Substitutions in a nanobody designed against glutaredoxin

Target, glutaredoxin: MSDVQEFIRETVTQHPVVLFMKGTAQFPQCGFSGKAIQILKSCGVKKLVTVNVLEDDEVRQGIKEFSSWPTIPQLYVAGEFIGGSDIMNEMNESGELKTLLEQSGATA

Starting binder, a nanobody (VHH) of 115 residues: EVQLVESGGGLVQTGDSLRLSCAASGSTFNIFFMAWFRQAPGKQRELVARVFRGGLALYADFAKVRFTISRDTAKQTVYLQMSSLRPEDTAVYYCAVLAGPGRYWGQGTQVTVSS

Co-folded model of the target and the binder:
């Protein structure tokens, strides 16, 4: 496992909710990343870790290889890759996402 | 391409159990989740349950108590165990997967619950 793959694994396992995104939670730099942040805030997440892939090309490429998912953003909850913006929206509409985030302790 | 074949539907009575199965074949290397949806007459298709490749299972609110989703990774098969069935569970049940760039659907299996 490469050094960047180890960094990603440690990050997603050590925090209940991690979003790999373009930009920051305060200043998203992509509409899909901004939508992901809005969805998470609407679910009451208080312990969100974000990783800005625009700051590190090795992380940007590494996260796509880590998940086998080709796009940004990428949401991880309790170490599980959940999906990107479209899947997050679907899970938000069904109630799945709020349930998952509450179970992970990210909303406390 | 992923092909999905559902089975296990049928006509049952209120209170019965059924187990639905869905076998995936084709290009199945990058299945991110497998899921069950259902569509009752005159209603929109709705999520029942979803299981991610790491084993995490999530349910729509109506399914949390009476339904269980599970996956046999070796067989590339997802199951829906339905218990205490009621007439309002009558619907066509669809298997879905997210694999690589696309979402794929089966043709559906009818579940009819008589009173």
């Amino acid at each position: 496992m490469s050094d960047v793959q180890e960094f990603i694994r440690e990050t997603v396992t050590q925090h209940p909710v991690v979003l790999f995104m373009k930009g920051t939670a305060q200043f998203p730099q992509c509409g899909f990343s901004g939508k992901a942040i809005q969805i998470l805030k609407s679910c009451g997440v208080k312990k969100l870790v974000t990783v800005n892939v625009l700051e590190d090309d090795e992380v940007r490429q590494g996260i796509k290889e880590f998940s086998s998912w080709p796009t940004i953003p990428q949401l991880y909850v309790a170490g599980e890759f959940i999906g990107g913006s479209d899947i997050m929206n679907e899970m938000n509409e069904s109630g799945e996402l709020k349930t998952l985030l509450e179970q992970s302790g990210a909303t406390a | 391409e992923v092909q999905l074949v559902e089975s296990g539907g049928g006509l049952v009575q209120t209170g019965d159990s059924l187990r639905l199965s869905c076998a995936a074949s084709g290009s199945t290397f990058n299945i991110f989740f497998m899921a069950w949806f259902r569509q009752a007459p005159g209603k929109q298709r709705e999520l029942v349950a979803r299981v991610f490749r790491g084993g995490l299972a999530l349910y729509a609110d109506f399914a949390k108590v009476r339904f269980t989703i599970s996956r046999d990774t070796a067989k590339q098969t997802v199951y829906l165990q339905m218990s205490s069935l009621r007439p309002e569970d009558t619907a066509v049940y669809y298997c879905a997967v997210l694999a690589g760039p696309g979402r794929y659907w089966g043709q559906g299996t009818q579940v009819t619950v008589s009173s």

The site on the target comprised helix residues S67, I87, E90, M91, S94, E96, T99 and L100, strand residues E80, F81 and I82, and loop residues S68, W69, P70 and G95. It thus combined aromatic and aliphatic surface with acidic side chains. The nanobody faced it with all three complementarity-determining regions (CDRs) and part of its framework.

All structures and binding effects described here were computed, and none was measured. Residues are numbered sequentially along each chain, not by an antibody convention, and every substitution is in the binder. Each trial was built on and compared with the best design so far, called the reference, which was initially the starting design.

Trial 1. G54H and Y59N in CDR2, with R103E in CDR3, made predicted binding much weaker. The variant could not be placed reliably on the target. In the reference, the backbone of binder G54 hydrogen-bonded to target E80, binder R103 formed a salt bridge with target E90, and binder Y59 had no lasting contact. Reversing the charge opposite E90 could have turned attraction into repulsion, although the three effects could not be separated.

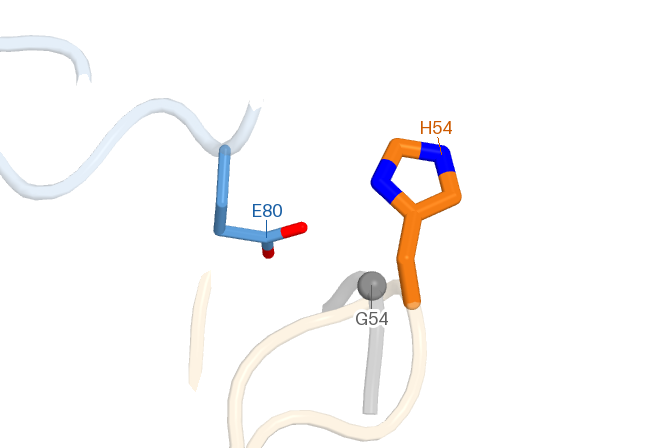
G54H near target E80, with the old side chain in gray, the new one in orange and target residues in blue. Each close-up shows one of several predicted models, with close polar atoms joined by dashes; the discussion ignores those that don't recur across predictions.

Trial 2. With F33M in CDR1 and R53N and L56K in CDR2, the nanobody was predicted to bind much more weakly. No dependable complex emerged. Binder F33 had rested on target I87, binder R53 had hydrogen-bonded to the backbone of target S67, and binder L56 had lain against target E80 and L100. Losing the ring, the arginine's reach or the leucine's nonpolar surface could each have contributed.

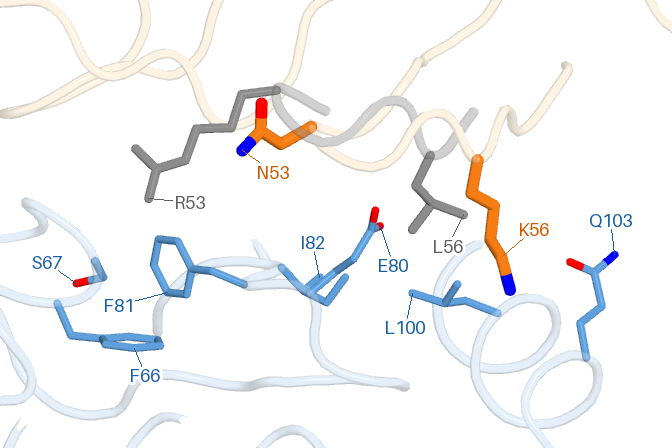
L56K and R53N, shown with target S67, E80, F81, I82 and L100.

Trial 3. R53G, L58F and L98V also gave much weaker predicted binding, and the binding geometry became uncertain. Glycine removed the side chain at the position that had bonded to target S67. Phenylalanine added bulk where CDR2 residue L58 met target E96 and L100, while valine shortened the CDR3 side chain that lay on target W69 and I87.

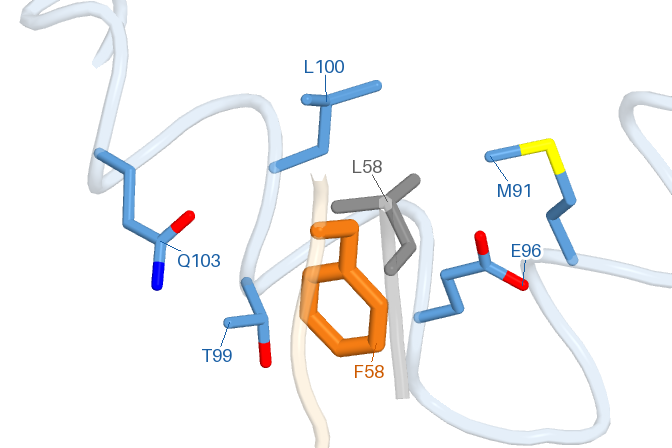
L58F among target M91, E96, T99, L100 and Q103.

Trial 4. The combination F32M, F33E, L58K and L98W was predicted to bind far more weakly. It had no well-defined position on the target. Binder F32, in CDR1, had covered target S68, W69 and F81. A charge at binder position 33, beside target I87, or a bulky indole at 98 may have suited this nonpolar patch poorly, but no single cause was established.

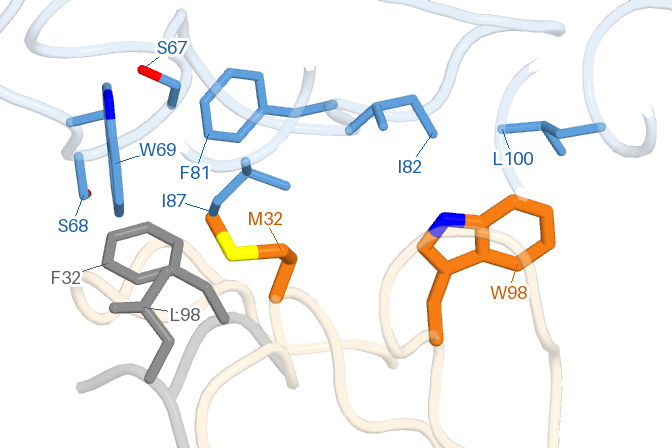
F32M and L98W, shown with target S68, W69, F81, I82 and I87.

Trial 5. L98T alone made predicted binding much weaker. Its model gave no trustworthy arrangement of the two proteins, so the loss could be traced to one position but not to particular new contacts. Threonine is shorter than leucine, branches closer to the backbone and carries a hydroxyl. It probably could not replace the nonpolar surface that leucine presented to target W69 and I87.

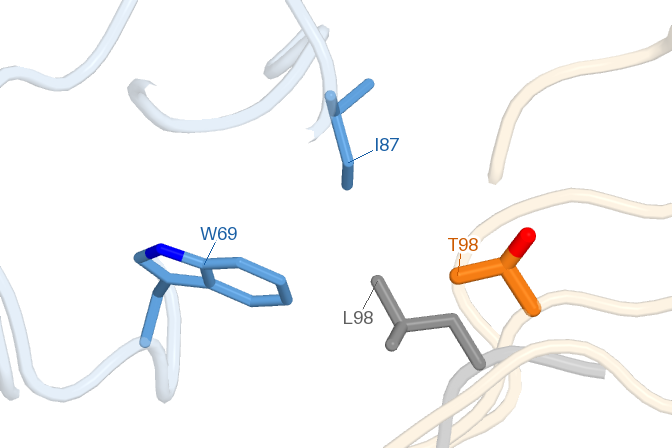
L98T beside target W69 and I87.

Trial 6. Predicted binding was weaker with F32Y, F33Y and the CDR2 substitution R50F. The nanobody shifted on the target. Binder Y32 stayed on target W69 and F81 and hydrogen-bonded to the backbone of S67 and S68, but binder Y33 only grazed target I82, I87 and M91. Binder F50 lay on target M91 and E96, giving up the arginine's salt bridges to E90 and E96.

Elsewhere, binder F37 and R103 picked up contacts with target E96, while binder L47, F52 and R53 lost theirs with target E96, M91 and S67, respectively. The new interactions apparently did not repay the lost ones, and the starting design remained the reference.

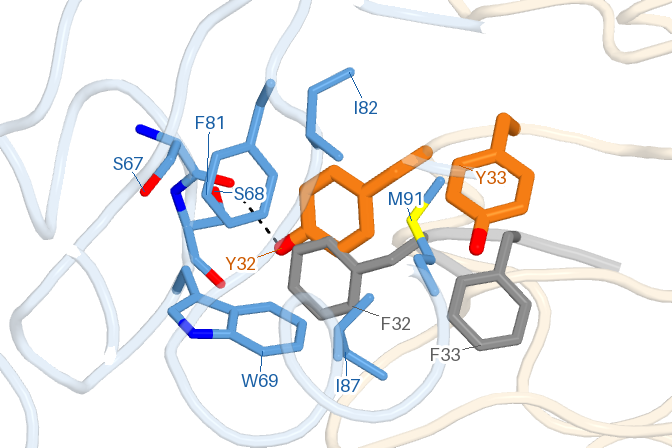
F32Y and F33Y, shown with target S67, S68, W69, F81, I82 and I87.

Trial 7. A variant carrying R50W, F52W, L56D and L98I was predicted to bind much more weakly. How it would sit on the target was unresolved. It lacked the salt bridges of binder R50 and enlarged CDR2 residue F52, which had fitted against target E80, I82 and M91. It also put an acid at binder position 56, near target E80, and altered the branching at 98. Any of these could have disrupted the fit.

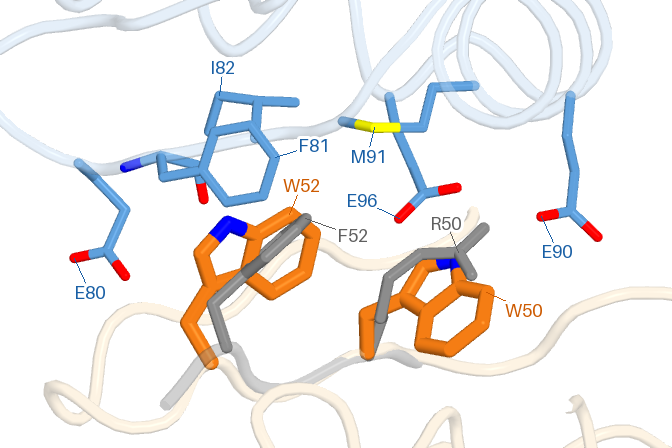
R50W and F52W superimposed on the earlier design's pose, with target E80, I82, E90, M91 and E96.

Trial 8. With L58S alone, the nanobody was predicted to bind more tightly. Serine preserved the leucine's contacts with target E96 and L100 and added a hydrogen bond to E96. Binder R50 also settled against that glutamate. A small hydroxyl side chain seemed to suit this spot because it could pair with the acidic residue without crowding it. This variant became the reference.

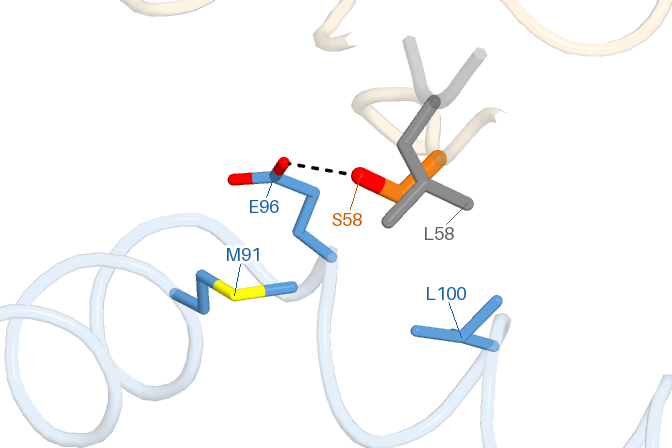
L58S with target M91, E96 and L100.

Trial 9. A99N, in CDR3, left predicted binding essentially unchanged. Neither alanine nor asparagine touched the target consistently. Binder framework residue D61 gained a backbone-to-backbone hydrogen bond with target S94, while binder S58 lost contact with target L100. The substitution was not kept.

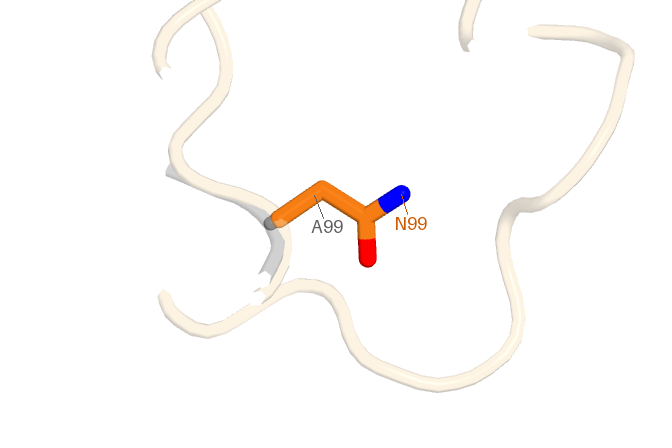
A99N, with no target residue close enough to be drawn.

Trial 10. The CDR2 substitutions F52E, G54P and A57L made predicted binding far weaker. No convincing bound structure was obtained. Glutamate replaced a ring that had lain on target I82 and M91, and it brought a like charge toward target E80. Proline restricted the backbone and removed its amide hydrogen where binder G54 had bonded to E80. Binder A57 had only brushed target L100. The individual costs remained unknown.

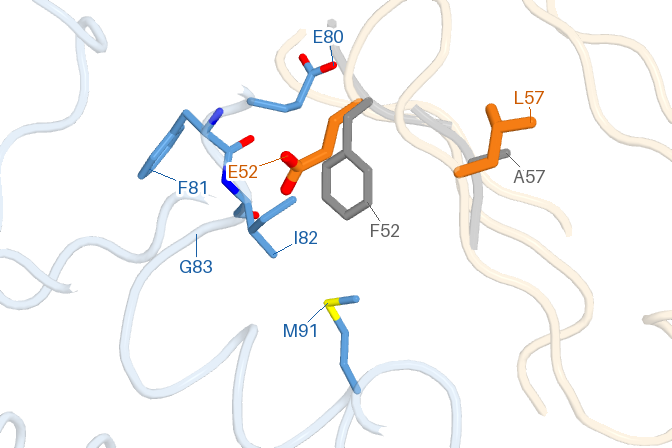
F52E and A57L superimposed on the earlier design's pose, with target E80, F81, I82 and M91.

Trial 11. F32M, S58T, A99N and the CDR3 substitution P101S together gave stronger predicted binding. Binder T58 kept the hydrogen bond to target E96 and the contact with L100, and it also reached M91, plausibly through its added methyl group. Binder M32 still covered target W69 and F81, though no longer S68. Binder N99 just brushed target W69, binder S101 made no persistent contact, and the backbone bond between binder D61 and target S94 appeared again. No one substitution could be credited, and all four passed into the new reference.

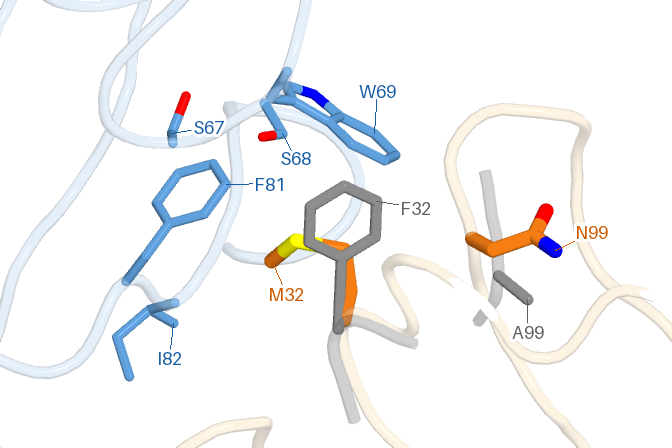
F32M and A99N, shown with target S67, S68, W69, F81 and I82.

Trial 12. Adding M32V, G55D in CDR2 and G100S in CDR3 yielded a design predicted to bind more tightly. Binder V32 remained on target W69 and F81. Binder S100 rested against W69, which glycine had hardly reached, and binder N30 gained a hydrogen bond to target S68. On the other side, binder D55 lost the glycine's faint contact with target E80, and binder F52 and G54 also let go of that residue. Gains along the S68 and W69 loop may have outweighed the losses at E80. All three substitutions were carried forward as the reference.

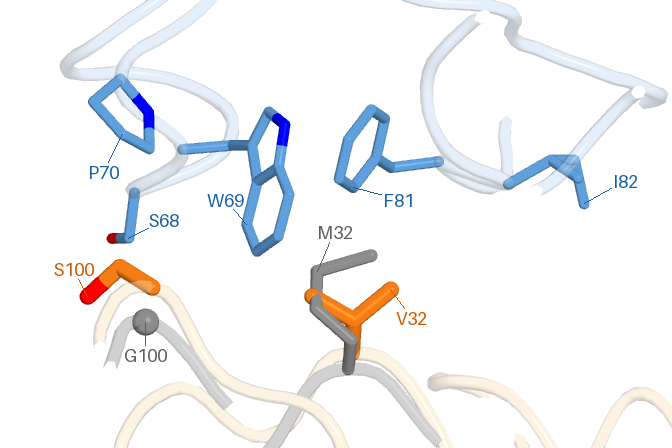
M32V and G100S, shown with target S68, W69, P70, F81 and I82.

Trial 13. F33I on its own weakened predicted binding. Isoleucine still met target I87, and binder R50, G54 and S100 gained contacts with target M91, E80 and P70, respectively. However, binder framework residues L47 and D61 both lost hold of target S94. The flat ring may have helped to seat the whole nanobody, though the local contacts did not explain the result.

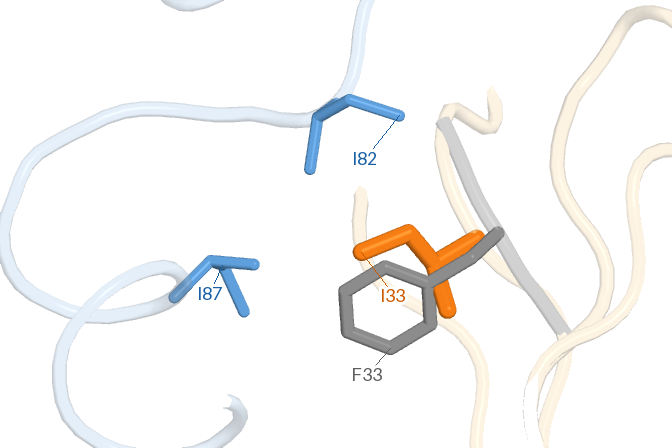
F33I beside target I82 and I87.

Trial 14. Predicted binding was much weaker after T58N, L98S and R103V. Binder N58 hydrogen-bonded to the backbone of target E96 but no longer reached M91 or L100. Binder S98 left target W69 and scarcely met I87, and binder V103 could not replace the salt bridge to target E90. The bond from binder N30 to target S68 and the framework contacts with target S94 also disappeared. New contacts from binder V32, G54 and S100 to target I82, E80 and P70 evidently did not compensate.

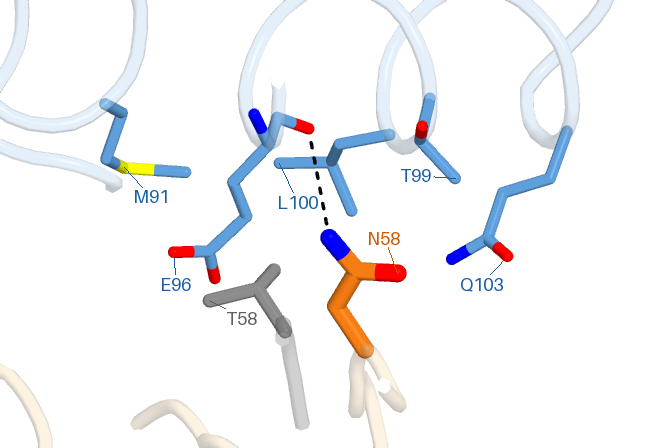
T58N among target M91, E96, T99, L100 and Q103.

Trial 15. The variant with V32F, N99D and S101E was predicted to bind more weakly. The restored binder F32 covered target S68 as well as W69 and F81, but binder N30 no longer rested on S68. Neither new acidic residue held a contact. The ring may have displaced N30, or the added negative charge may have been unfavorable near an acidic site, and the trial did not distinguish these possibilities.

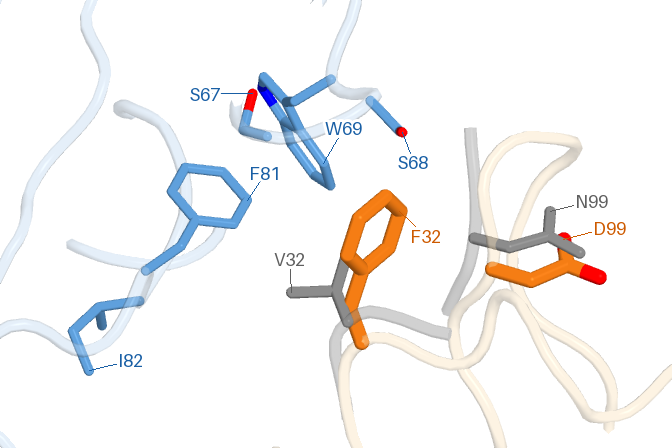
V32F and N99D, shown with target S67, S68, W69, F81 and I82.

Trial 16. L98F alone gave weaker predicted binding. Phenylalanine touched target W69 and I87 just as leucine had, so the contacts offered no explanation. Taken with L98T, the result suggested that this position depended on size and shape as well as nonpolar character.

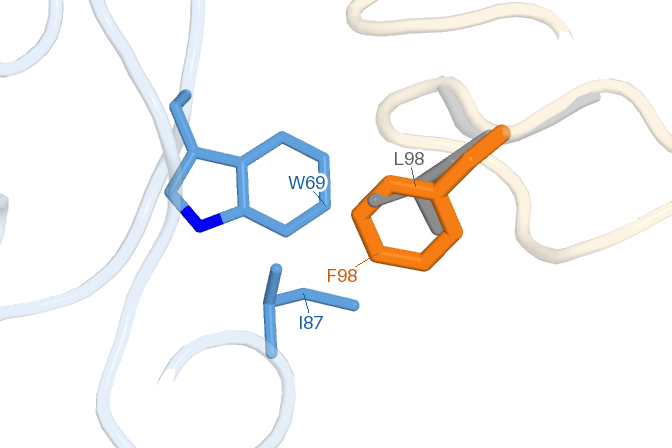
L98F beside target W69 and I87.

Trial 17. With T58E, Y59H and S100Y, the nanobody was predicted to bind far more weakly. Its placement on the target was no longer credible. Glutamate put a negative charge where binder T58 had hydrogen-bonded to target E96, and tyrosine added bulk where binder S100 met target W69. Binder Y59 had only skimmed target S94, G95 and E96. Repulsion and crowding were both plausible, but neither was isolated.

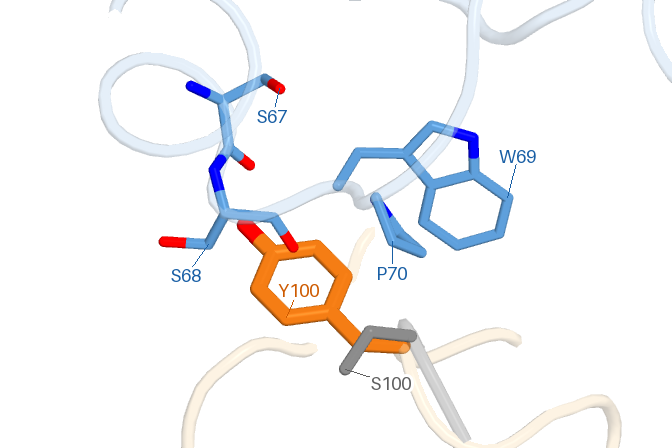
S100Y superimposed on the earlier design's pose, with target S67, S68, W69 and P70.

The best design overall came from trial 12. It differed from the start by F32V, G55D, L58T, A99N, G100S and P101S, had a confidently modelled interface and was predicted to bind much more tightly than the starting nanobody.

Final binder: EVQLVESGGGLVQTGDSLRLSCAASGSTFNIVFMAWFRQAPGKQRELVARVFRGDLATYADFAKVRFTISRDTAKQTVYLQMSSLRPEDTAVYYCAVLNSSGRYWGQGTQVTVSS

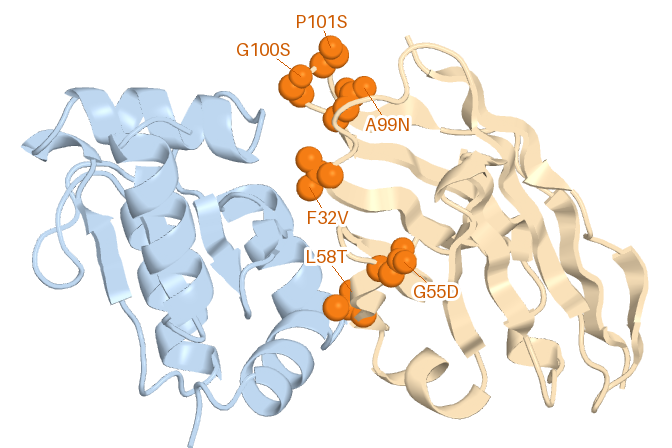
The whole final complex, with the target in pale blue, the binder in pale orange and the side chains that differ from the start as orange spheres.

On the target's nonpolar surface, the predictions favored leucine at binder position 98, against target W69 and I87, and phenylalanine at 33, against I87. Valine at binder 32 sufficed to cover target W69 and F81, with serine at binder 100 alongside W69. Binder F52 and L56 covered target I82, M91 and L100 throughout the improvements, although neither was tested alone.

At the acidic part of the site, the predictions favored a small hydroxyl side chain at binder 58, with threonine both bonding to target E96 and touching M91 and L100. The best design also kept arginines at binder 50 and 103, opposite target E90 and E96. Binder N30 and R53 supplied hydrogen bonds to target S68 and S67, and framework residues L47 and D61 held target S94.

The clearest changes to avoid were threonine or phenylalanine at binder 98 and isoleucine at 33, each of which weakened predicted binding by itself. With less certainty, because they came in combinations, the predictions also disfavored removing the interface arginines, placing acids directly opposite the target's glutamates and putting bulky rings at binder positions 58 or 100.